The starting design was a 70-residue minibinder that laid two helices against its target, a molybdenum cofactor sulfurase middle domain-containing protein (the sequence shown may be just one domain of it).

Target sequence: MNAGHFQPVAECGATTQAEAAGYHRQWLIANDSGQWLNRALCPRLAEVSVELRLGYLVLKAPGMLRMDIPLDVIEDDDSVRYSMKVGEQVVDVIDEGELAAAWISNFVQVPCRIMKVHPDTPVAAWPA

Starting design: QKKKKKRLRKILRRLEYYQKQQKELKEEIKRYLSSEDKDEKYLRFAIKLYRAYKRVIDKYIRLYRKAKKQ

Predicted structure:
């Protein structure tokens, strides 16, 4: 197992919290073109700290107010589900909504959104 | 009935949580407006975030009403 570091949001800050093991890379950030943003495209993602607390994903970054995303999806909220590509793989994602999008777009200064990868379509191989 | 009750409770907890977060943001904006050296970019972002909280809260209110009807 890699050094015990988990990235709940792919390419964002890692955490050593044991409970984060089940959430490793279950979220990702996508721009308005539907492209996955990694550190090569957006180096500041590394400055986004991500931790789990009391049923929420807690995001922090320099100069930003704290922002929380619920860990669980409410079953009746299907209006946010769609498909996108990660490398050559097509995966289904759940849009975490306008609050998360406003937060991350402001920090990285690029229009983008936070997406949760649907468990039916896990990313098999993250591109380098 | 048991599944419905759990869903309603989850929606209410999220609604209350985001209402609290929005209230705290409102108080921060009020304090910031009283300061002398305002960063206009920060203020525009804080207001945008406040509006995003309102949309999330409105969404959870609608989800609660829908779930209660079922």
């Amino acid at each position: 197992m890699n050094a015990g570091h988990f990235q709940p949001v792919a390419e964002c800050g890692a955490t050593t919290q044991a409970e984060a093991a089940g959430y490793h890379r279950q979220w990702l950030i996508a721009n308005d073109s539907g492209q996955w943003l990694n550190r090569a495209l957006c180096p500041r993602l590394a400055e986004v700290s991500v931790e789990l607390r009391l049923g929420y994903l807690v995001l922090k970054a320099p100069g930003m107010l704290r922002m929380d995303i619920p860990l669980d999806v409410i079953e009746d909220d299907d209006s946010v589900r769609y498909s996108m590509k990660v490398g050559e793989q097509v995966v289904d994602v759940i849009d975490e909504g306008e609050l998360a999008a406003a937060w991350i777009s402001n920090f990285v200064q690029v229009p983008c959104r936070i997406m949760k990868v649907h468990p039916d379509t896990p990313v098999a191989a993250w591109p380098a | 009935q048991k599944k419905k009750k759990k869903r309603l409770r989850k929606i209410l907890r999220r609604l209350e949580y985001y209402q609290k977060q929005q209230k705290e943001l409102k108080e921060e904006i009020k304090r910031y407006l009283s300061s002398e050296d305002k960063d206009e970019k920060y203020l525009r972002f804080a207001i945008k975030l406040y509006r995003a909280y309102k949309r999330v809260i409105d969404k959870y209110i609608r989800l609660y009403r829908k779930a209660k009807k079922q």

On the binder's helix 1, Y17 and Y18 lay along the target strand that carries D68 and P70, with Y18 also reaching target L99. Binder R7, I11 and R14 met the target's acidic loop, which runs from D72 to D78 and includes the hydrophobic I74. On helix 2, binder F45 sat among target M64, W103 and N106, while binder L49, A52 and Y53 gathered around L99, on a target helix. Farther along, binder K59 and Y60 returned to the acidic loop.

All structures and outcomes here were computed, with a model's assessment of each interface standing in for an experiment. Each candidate was made by mutating the running best and was then compared with it.

A52E, on helix 2, left predicted affinity about where it was. The alanine had rested against target L99, and the glutamate did the same without finding a new partner. The position evidently had room for a longer side chain, but a carboxylate has little to offer a leucine or the neighboring target E98. The starting design remained the running best.

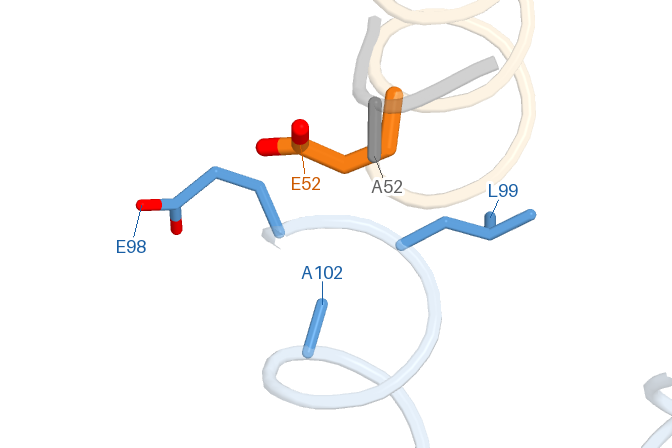
A52E beside target E98, L99 and A102, with the old side chain in gray, the new one in orange and the target's residues in blue. These views use one predicted model apiece and draw its polar contacts as dashes; only those that persist from model to model count as bonds in the text.

R13Y/Y17D, a pair of mutations on helix 1, was predicted to weaken binding. Binder Y17 had lain against target Y56 and D68 and hydrogen bonded to D68. The aspartate lost those contacts and put a negative charge close to that of D68. Position 13 only skimmed the target as either residue, and a new salt bridge from binder K10 to target D72 did not make up the difference. Losing the ring and adding repulsion at 17 is the likelier cause, although the two mutations were not separated. Neither was kept.

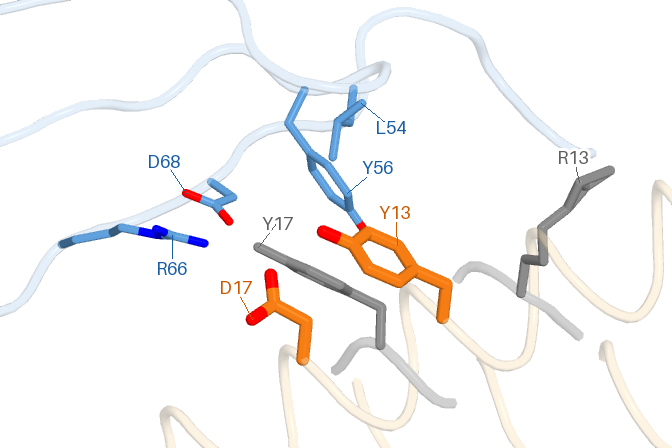
R13Y/Y17D with target L54, Y56, R66 and D68.

With R7H/F45L, predicted affinity fell. Binder R7 had formed a salt bridge with target D76, and binder F45 had covered target M64, W103 and N106. The model could not place the mutant on the target with confidence, so its contacts could not be read. Histidine is shorter than arginine and mostly uncharged, and leucine lacks the broad face of phenylalanine, so either mutation could have contributed. The pair was dropped.

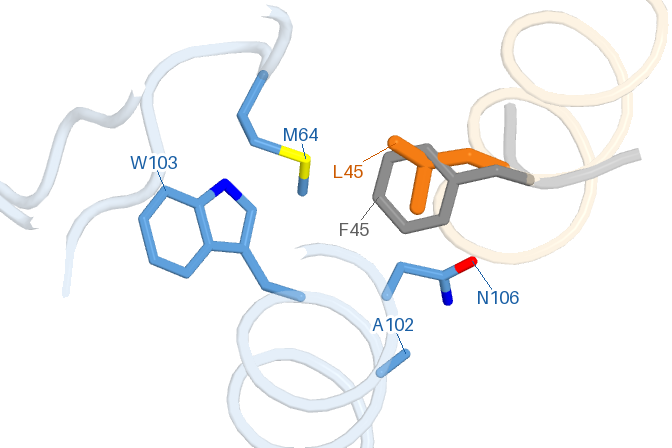
The F45L mutation of R7H/F45L, with target M64, A102, W103 and N106.

The Y53F candidate was expected to be a weaker binder and was set aside. This helix 2 residue touched target L99 both before and after, and the only chemical difference was the missing hydroxyl. No hydrogen bond from that hydroxyl to the target had been evident, so the contacts do not explain the result.

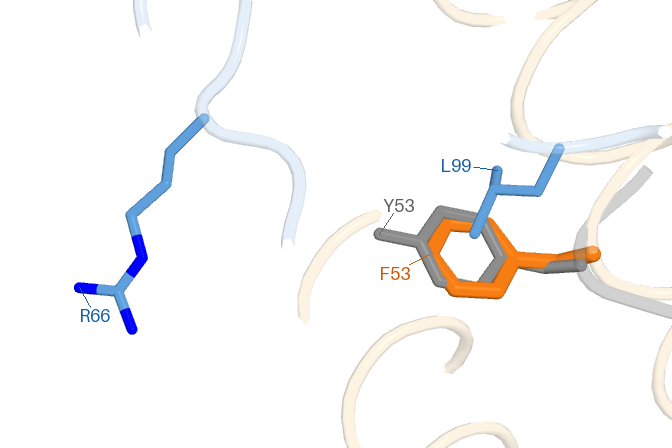
Y53F with target R66 and L99.

L25V, on helix 1, made no real difference to predicted binding. The leucine had only grazed target L65, whereas the valine settled against it. Binder E28 also came to touch L65, and binder V56 reached target L99. These added contacts brought no predicted benefit, and the running best kept its leucine.

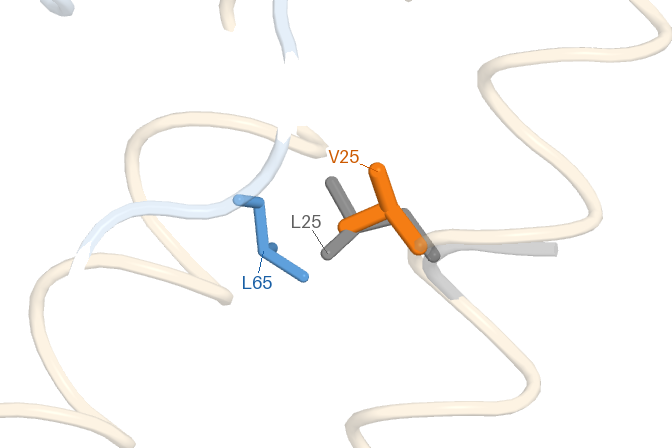
L25V next to target L65.

F45V was predicted to bind worse. Where the phenylalanine on helix 2 had spanned target M64, W103 and N106, the valine managed only a glancing contact with N106. Binder L49 shifted from target L99 toward A102 and W103, and binder V56 picked up L99, but the rearrangement did not compensate. Because this mutation stood alone, it showed that position 45 mattered in its own right, probably because a short, branched side chain cannot cover so wide a patch. F45 stayed.

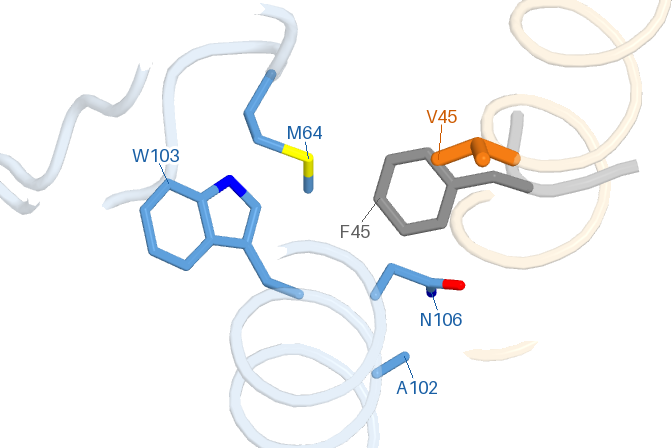
F45V with target M64, A102, W103 and N106.

K10F made the design less likely to bind, by the model. The lysine on helix 1 had hovered at the edge of target D72, V73 and I74, and with phenylalanine there the predicted complex was too uncertain to interpret. A flexible, positive side chain may suit the border of an acidic loop better than a rigid, nonpolar ring, though the lysine's light contacts do little to confirm that. The mutation was not kept.

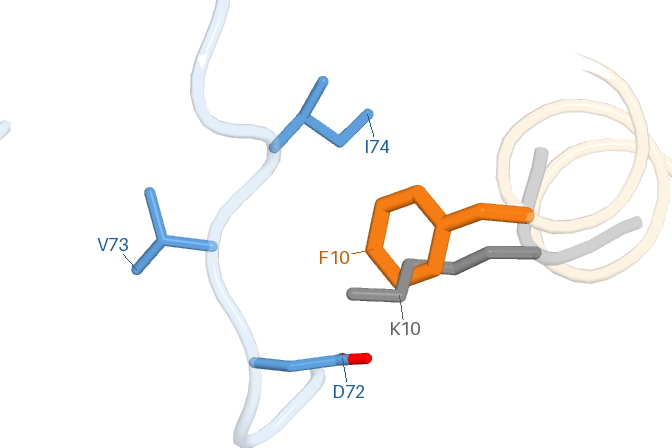
K10F beside target D72, V73 and I74.

K3A/A52L was expected to be a much stronger binder. Position 3, near the start of helix 1, made no lasting contact with the target as lysine or alanine. On helix 2, A52 had touched only target L99, while the leucine lay against both L99 and E98. The surroundings adjusted too: binder F45 gained target A102 and binder V56 gained L99, while binder Y18 let go of P70 and binder L49 let go of L99.

The leucine is the more plausible source of the gain, although it was never tried without K3A. Glutamate at 52 had changed little, which suggests that the site rewarded nonpolar bulk more than length alone. Both mutations went into the new running best.

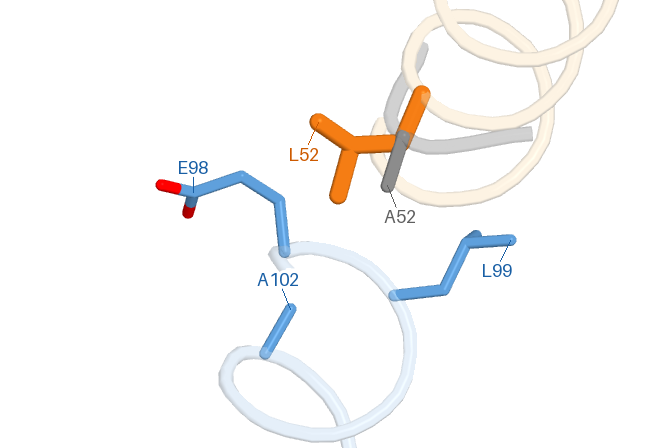
The A52L mutation of K3A/A52L, with target E98, L99 and A102.

Predicted affinity rose with Y17F. Removing the hydroxyl cost this helix 1 residue its hydrogen bond to target D68, but the ring stayed against target Y56 and D68 and now reached P70 as well. Elsewhere, binder K59 and L63 lost their contacts with target D76. Taken with the earlier candidate containing Y17D, this suggests that the value of position 17 lay in a ring covering the target's strands, and that the hydrogen bond was dispensable. The running best now carried K3A/Y17F/A52L.

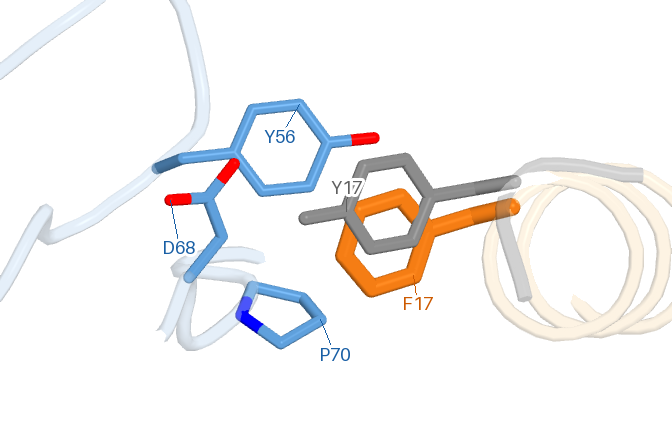
Y17F with target Y56, D68 and P70.

R14E was predicted to weaken binding sharply. The arginine on helix 1 had stretched across target P70 and I74 and donated a hydrogen bond to the backbone of D72. The glutamate retained only P70. It is shorter, cannot donate that bond and brings a negative charge to a loop already rich in aspartates, all of which probably counted against it. R14 was retained.

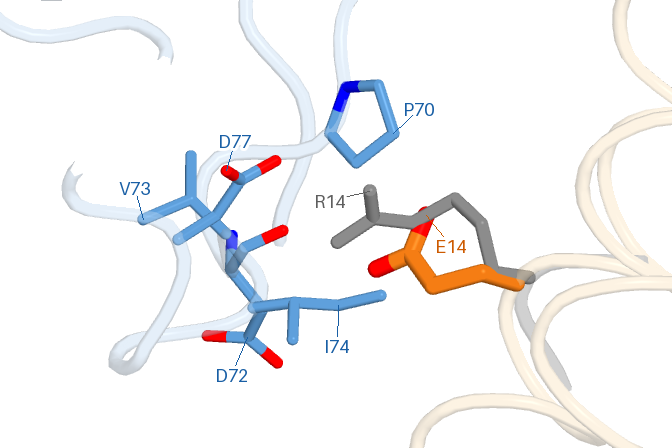
R14E with target P70, D72, V73, I74 and D77.

The candidate with Y18Q was predicted to bind far worse and was discarded. In the running best, this helix 1 tyrosine leaned on target L99, which the glutamine hardly reached. Binder R7 exchanged a hydrogen bond to the backbone of target E75 for contact with D76, and binder R13 gained a salt bridge to target D72. The size of the drop suggests that the ring was an important part of the nonpolar cover around L99, which polar contacts elsewhere could not replace.

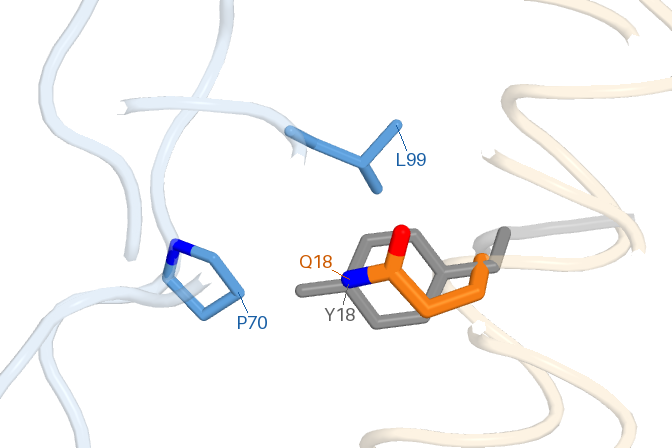
Y18Q with target P70 and L99.

F45T/K48R, both on helix 2, brought a large fall in predicted affinity. Binder F45 had been in contact with target M64, A102, W103 and N106, whereas binder K48 had merely brushed A102. The model found no dependable placement for the mutant. Threonine has much the same shape as valine and is more polar, so the F45V result points to the lost ring as the main cause, though a contribution from K48R cannot be excluded. The running best was unchanged.

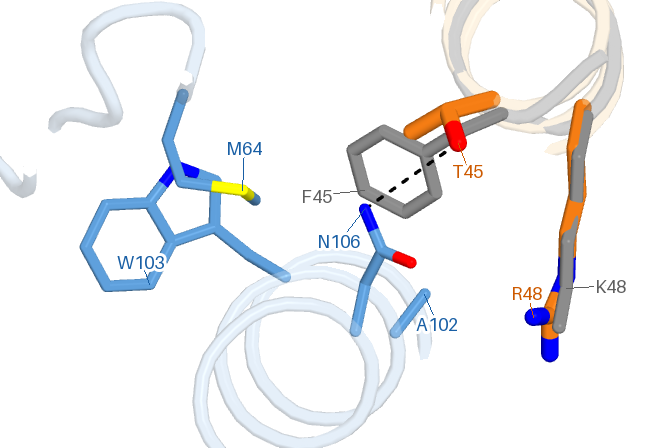
F45T/K48R with target M64, A102, W103 and N106.

Y18R was expected to give a weaker binder. The arginine gave up the tyrosine's contact with target L99 and instead hydrogen bonded to the backbone of target D68. Binder L63 regained target D76, but binder F17 came off P70, binder Y42 came off L65, and binder K10 lost a hydrogen bond to the backbone of V73. The penalty was smaller than with glutamine, perhaps because of the new bond at 18. Both polar replacements had slipped away from L99, which argues for a ring at this position, and Y18 stayed.

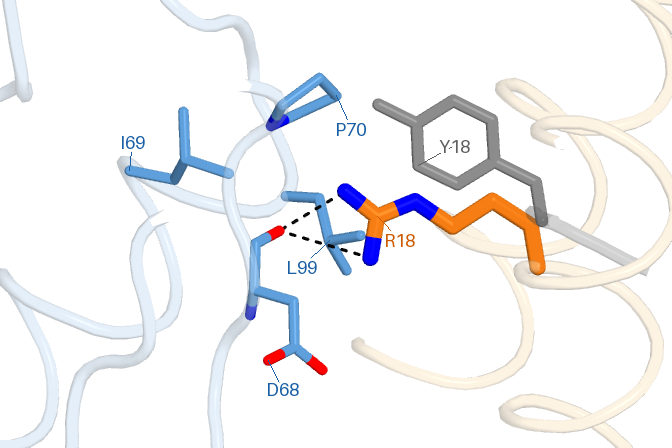
Y18R with target D68, I69, P70 and L99.

R55L left the design about as likely to bind as before, by the model. Neither side chain at this helix 2 position made a consistent contact with the target. Leucine thus seemed to offer nothing where it had no surface to lie against, even a single turn from position 52. It was not carried forward.

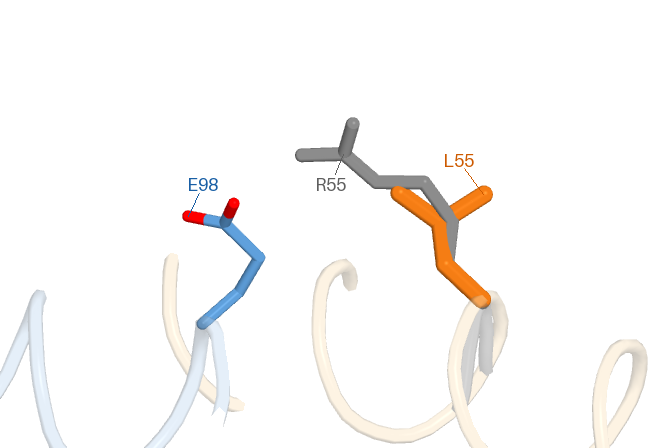
R55L with target E98.

A46M was predicted to strengthen binding. The alanine on helix 2 had been only just within reach of target L65, and the methionine made full contact with it. Binder L49 gained contacts with target L65 and L99, while binder Y42 switched from resting against L65 to hydrogen bonding with its backbone. A long, flexible, nonpolar side chain probably filled space that alanine had left open beside this loop leucine. A46M joined the running best.

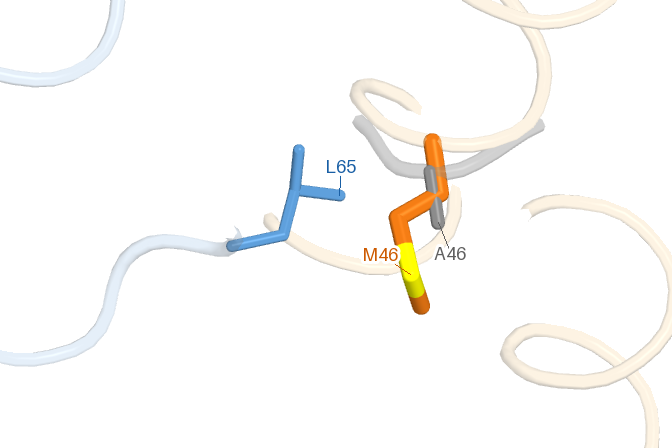
A46M against target L65.

Predicted affinity held roughly steady with K66N. The lysine, near the end of helix 2, had formed a salt bridge with target D77, and the asparagine made no regular contact. An ion pair at the rim of an interface competes with water and often contributes little, which may have been the case here. The running best kept K66.

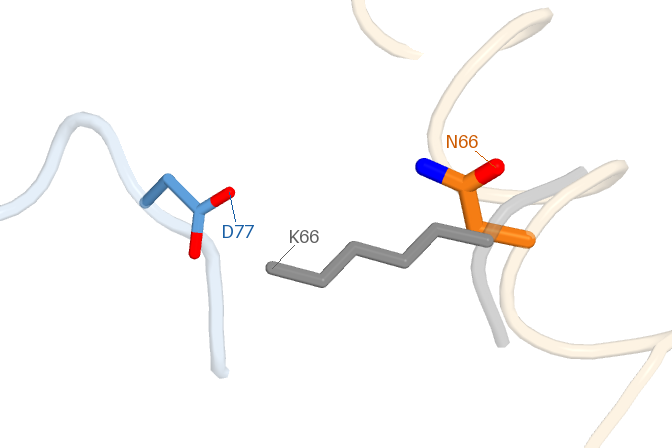
K66N with target D77.

The R13S candidate was predicted to bind about as well as the running best and was not adopted. Position 13 on helix 1 had no persistent target contact with either side chain, and the loss of a salt bridge between binder K59 and target D78 had no apparent cost. That the arginine could be spared also fits the idea that Y17D had been the harmful part of R13Y/Y17D.

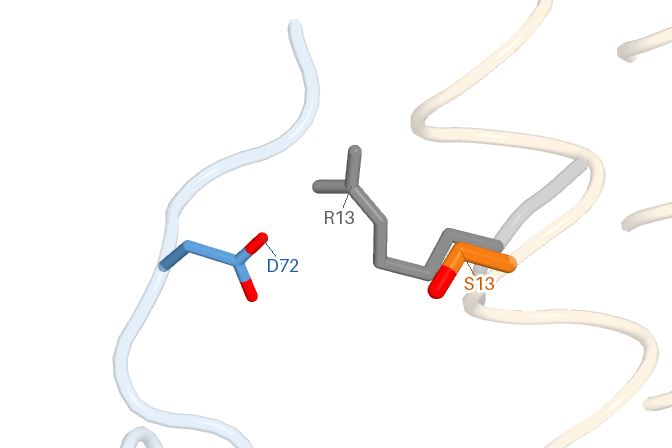
R13S with target D72.

V56Y, on the binder's helix 2, neither strengthened nor weakened predicted binding appreciably. The valine had touched target L99, and the tyrosine kept that contact while adding hydrogen bonds to the backbone of target E98 and L99. Binder K48 came to rest on target A102, and binder K59 lost its salt bridge with target D78. The new hydrogen bonds may have done little more than replace bonds to water, but the contacts alone do not settle this. The valine stayed.

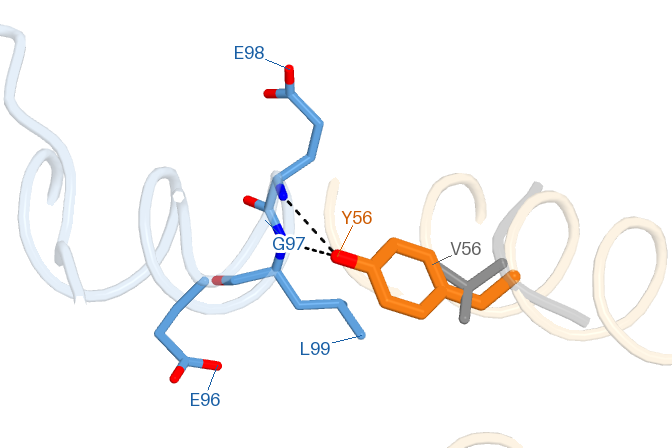
Binder V56Y with target E96, G97, E98 and L99.

The best design overall carried K3A/Y17F/A46M/A52L. It was expected to be a much stronger binder than the starting design, and the model was confident in its interface.

Final design: QKAKKKRLRKILRRLEFYQKQQKELKEEIKRYLSSEDKDEKYLRFMIKLYRLYKRVIDKYIRLYRKAKKQ

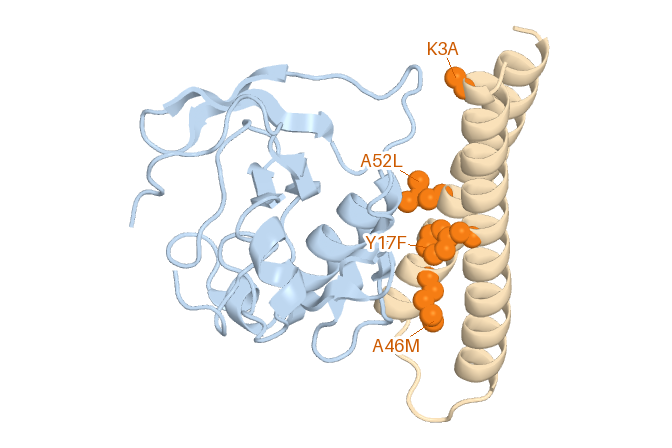
The whole final complex, with the target in pale blue, the binder in pale orange and the side chains that differ from the start as orange spheres.

For this target, the predictions favor broad nonpolar coverage supported by aromatic rings. On the binder's helix 2, that means phenylalanine at 45 over target M64, A102, W103 and N106, methionine at 46 against target L65, and tyrosine in preference to phenylalanine at 53. Leucine at 52, against target E98 and L99, also appears favored, with the caveat that it arrived together with K3A. On helix 1, the predictions favor phenylalanine at 17 over target Y56, D68 and P70, and tyrosine at 18 against L99. Beside the acidic loop, they favor arginine at 14, reaching the backbone of target D72, and lysine over a ring at 10.

The predictions argue against small side chains at binder position 45, polar replacements for the ring at 18, and acidic residues at 14 or, probably, at 17 next to target D68. Binder positions 13, 25, 55, 56 and 66 each tolerated a single mutation with little predicted effect. Extra hydrogen bonds and peripheral salt bridges were poor guides to the outcome, and the predicted gains came with closer nonpolar contact around target L65, P70 and L99.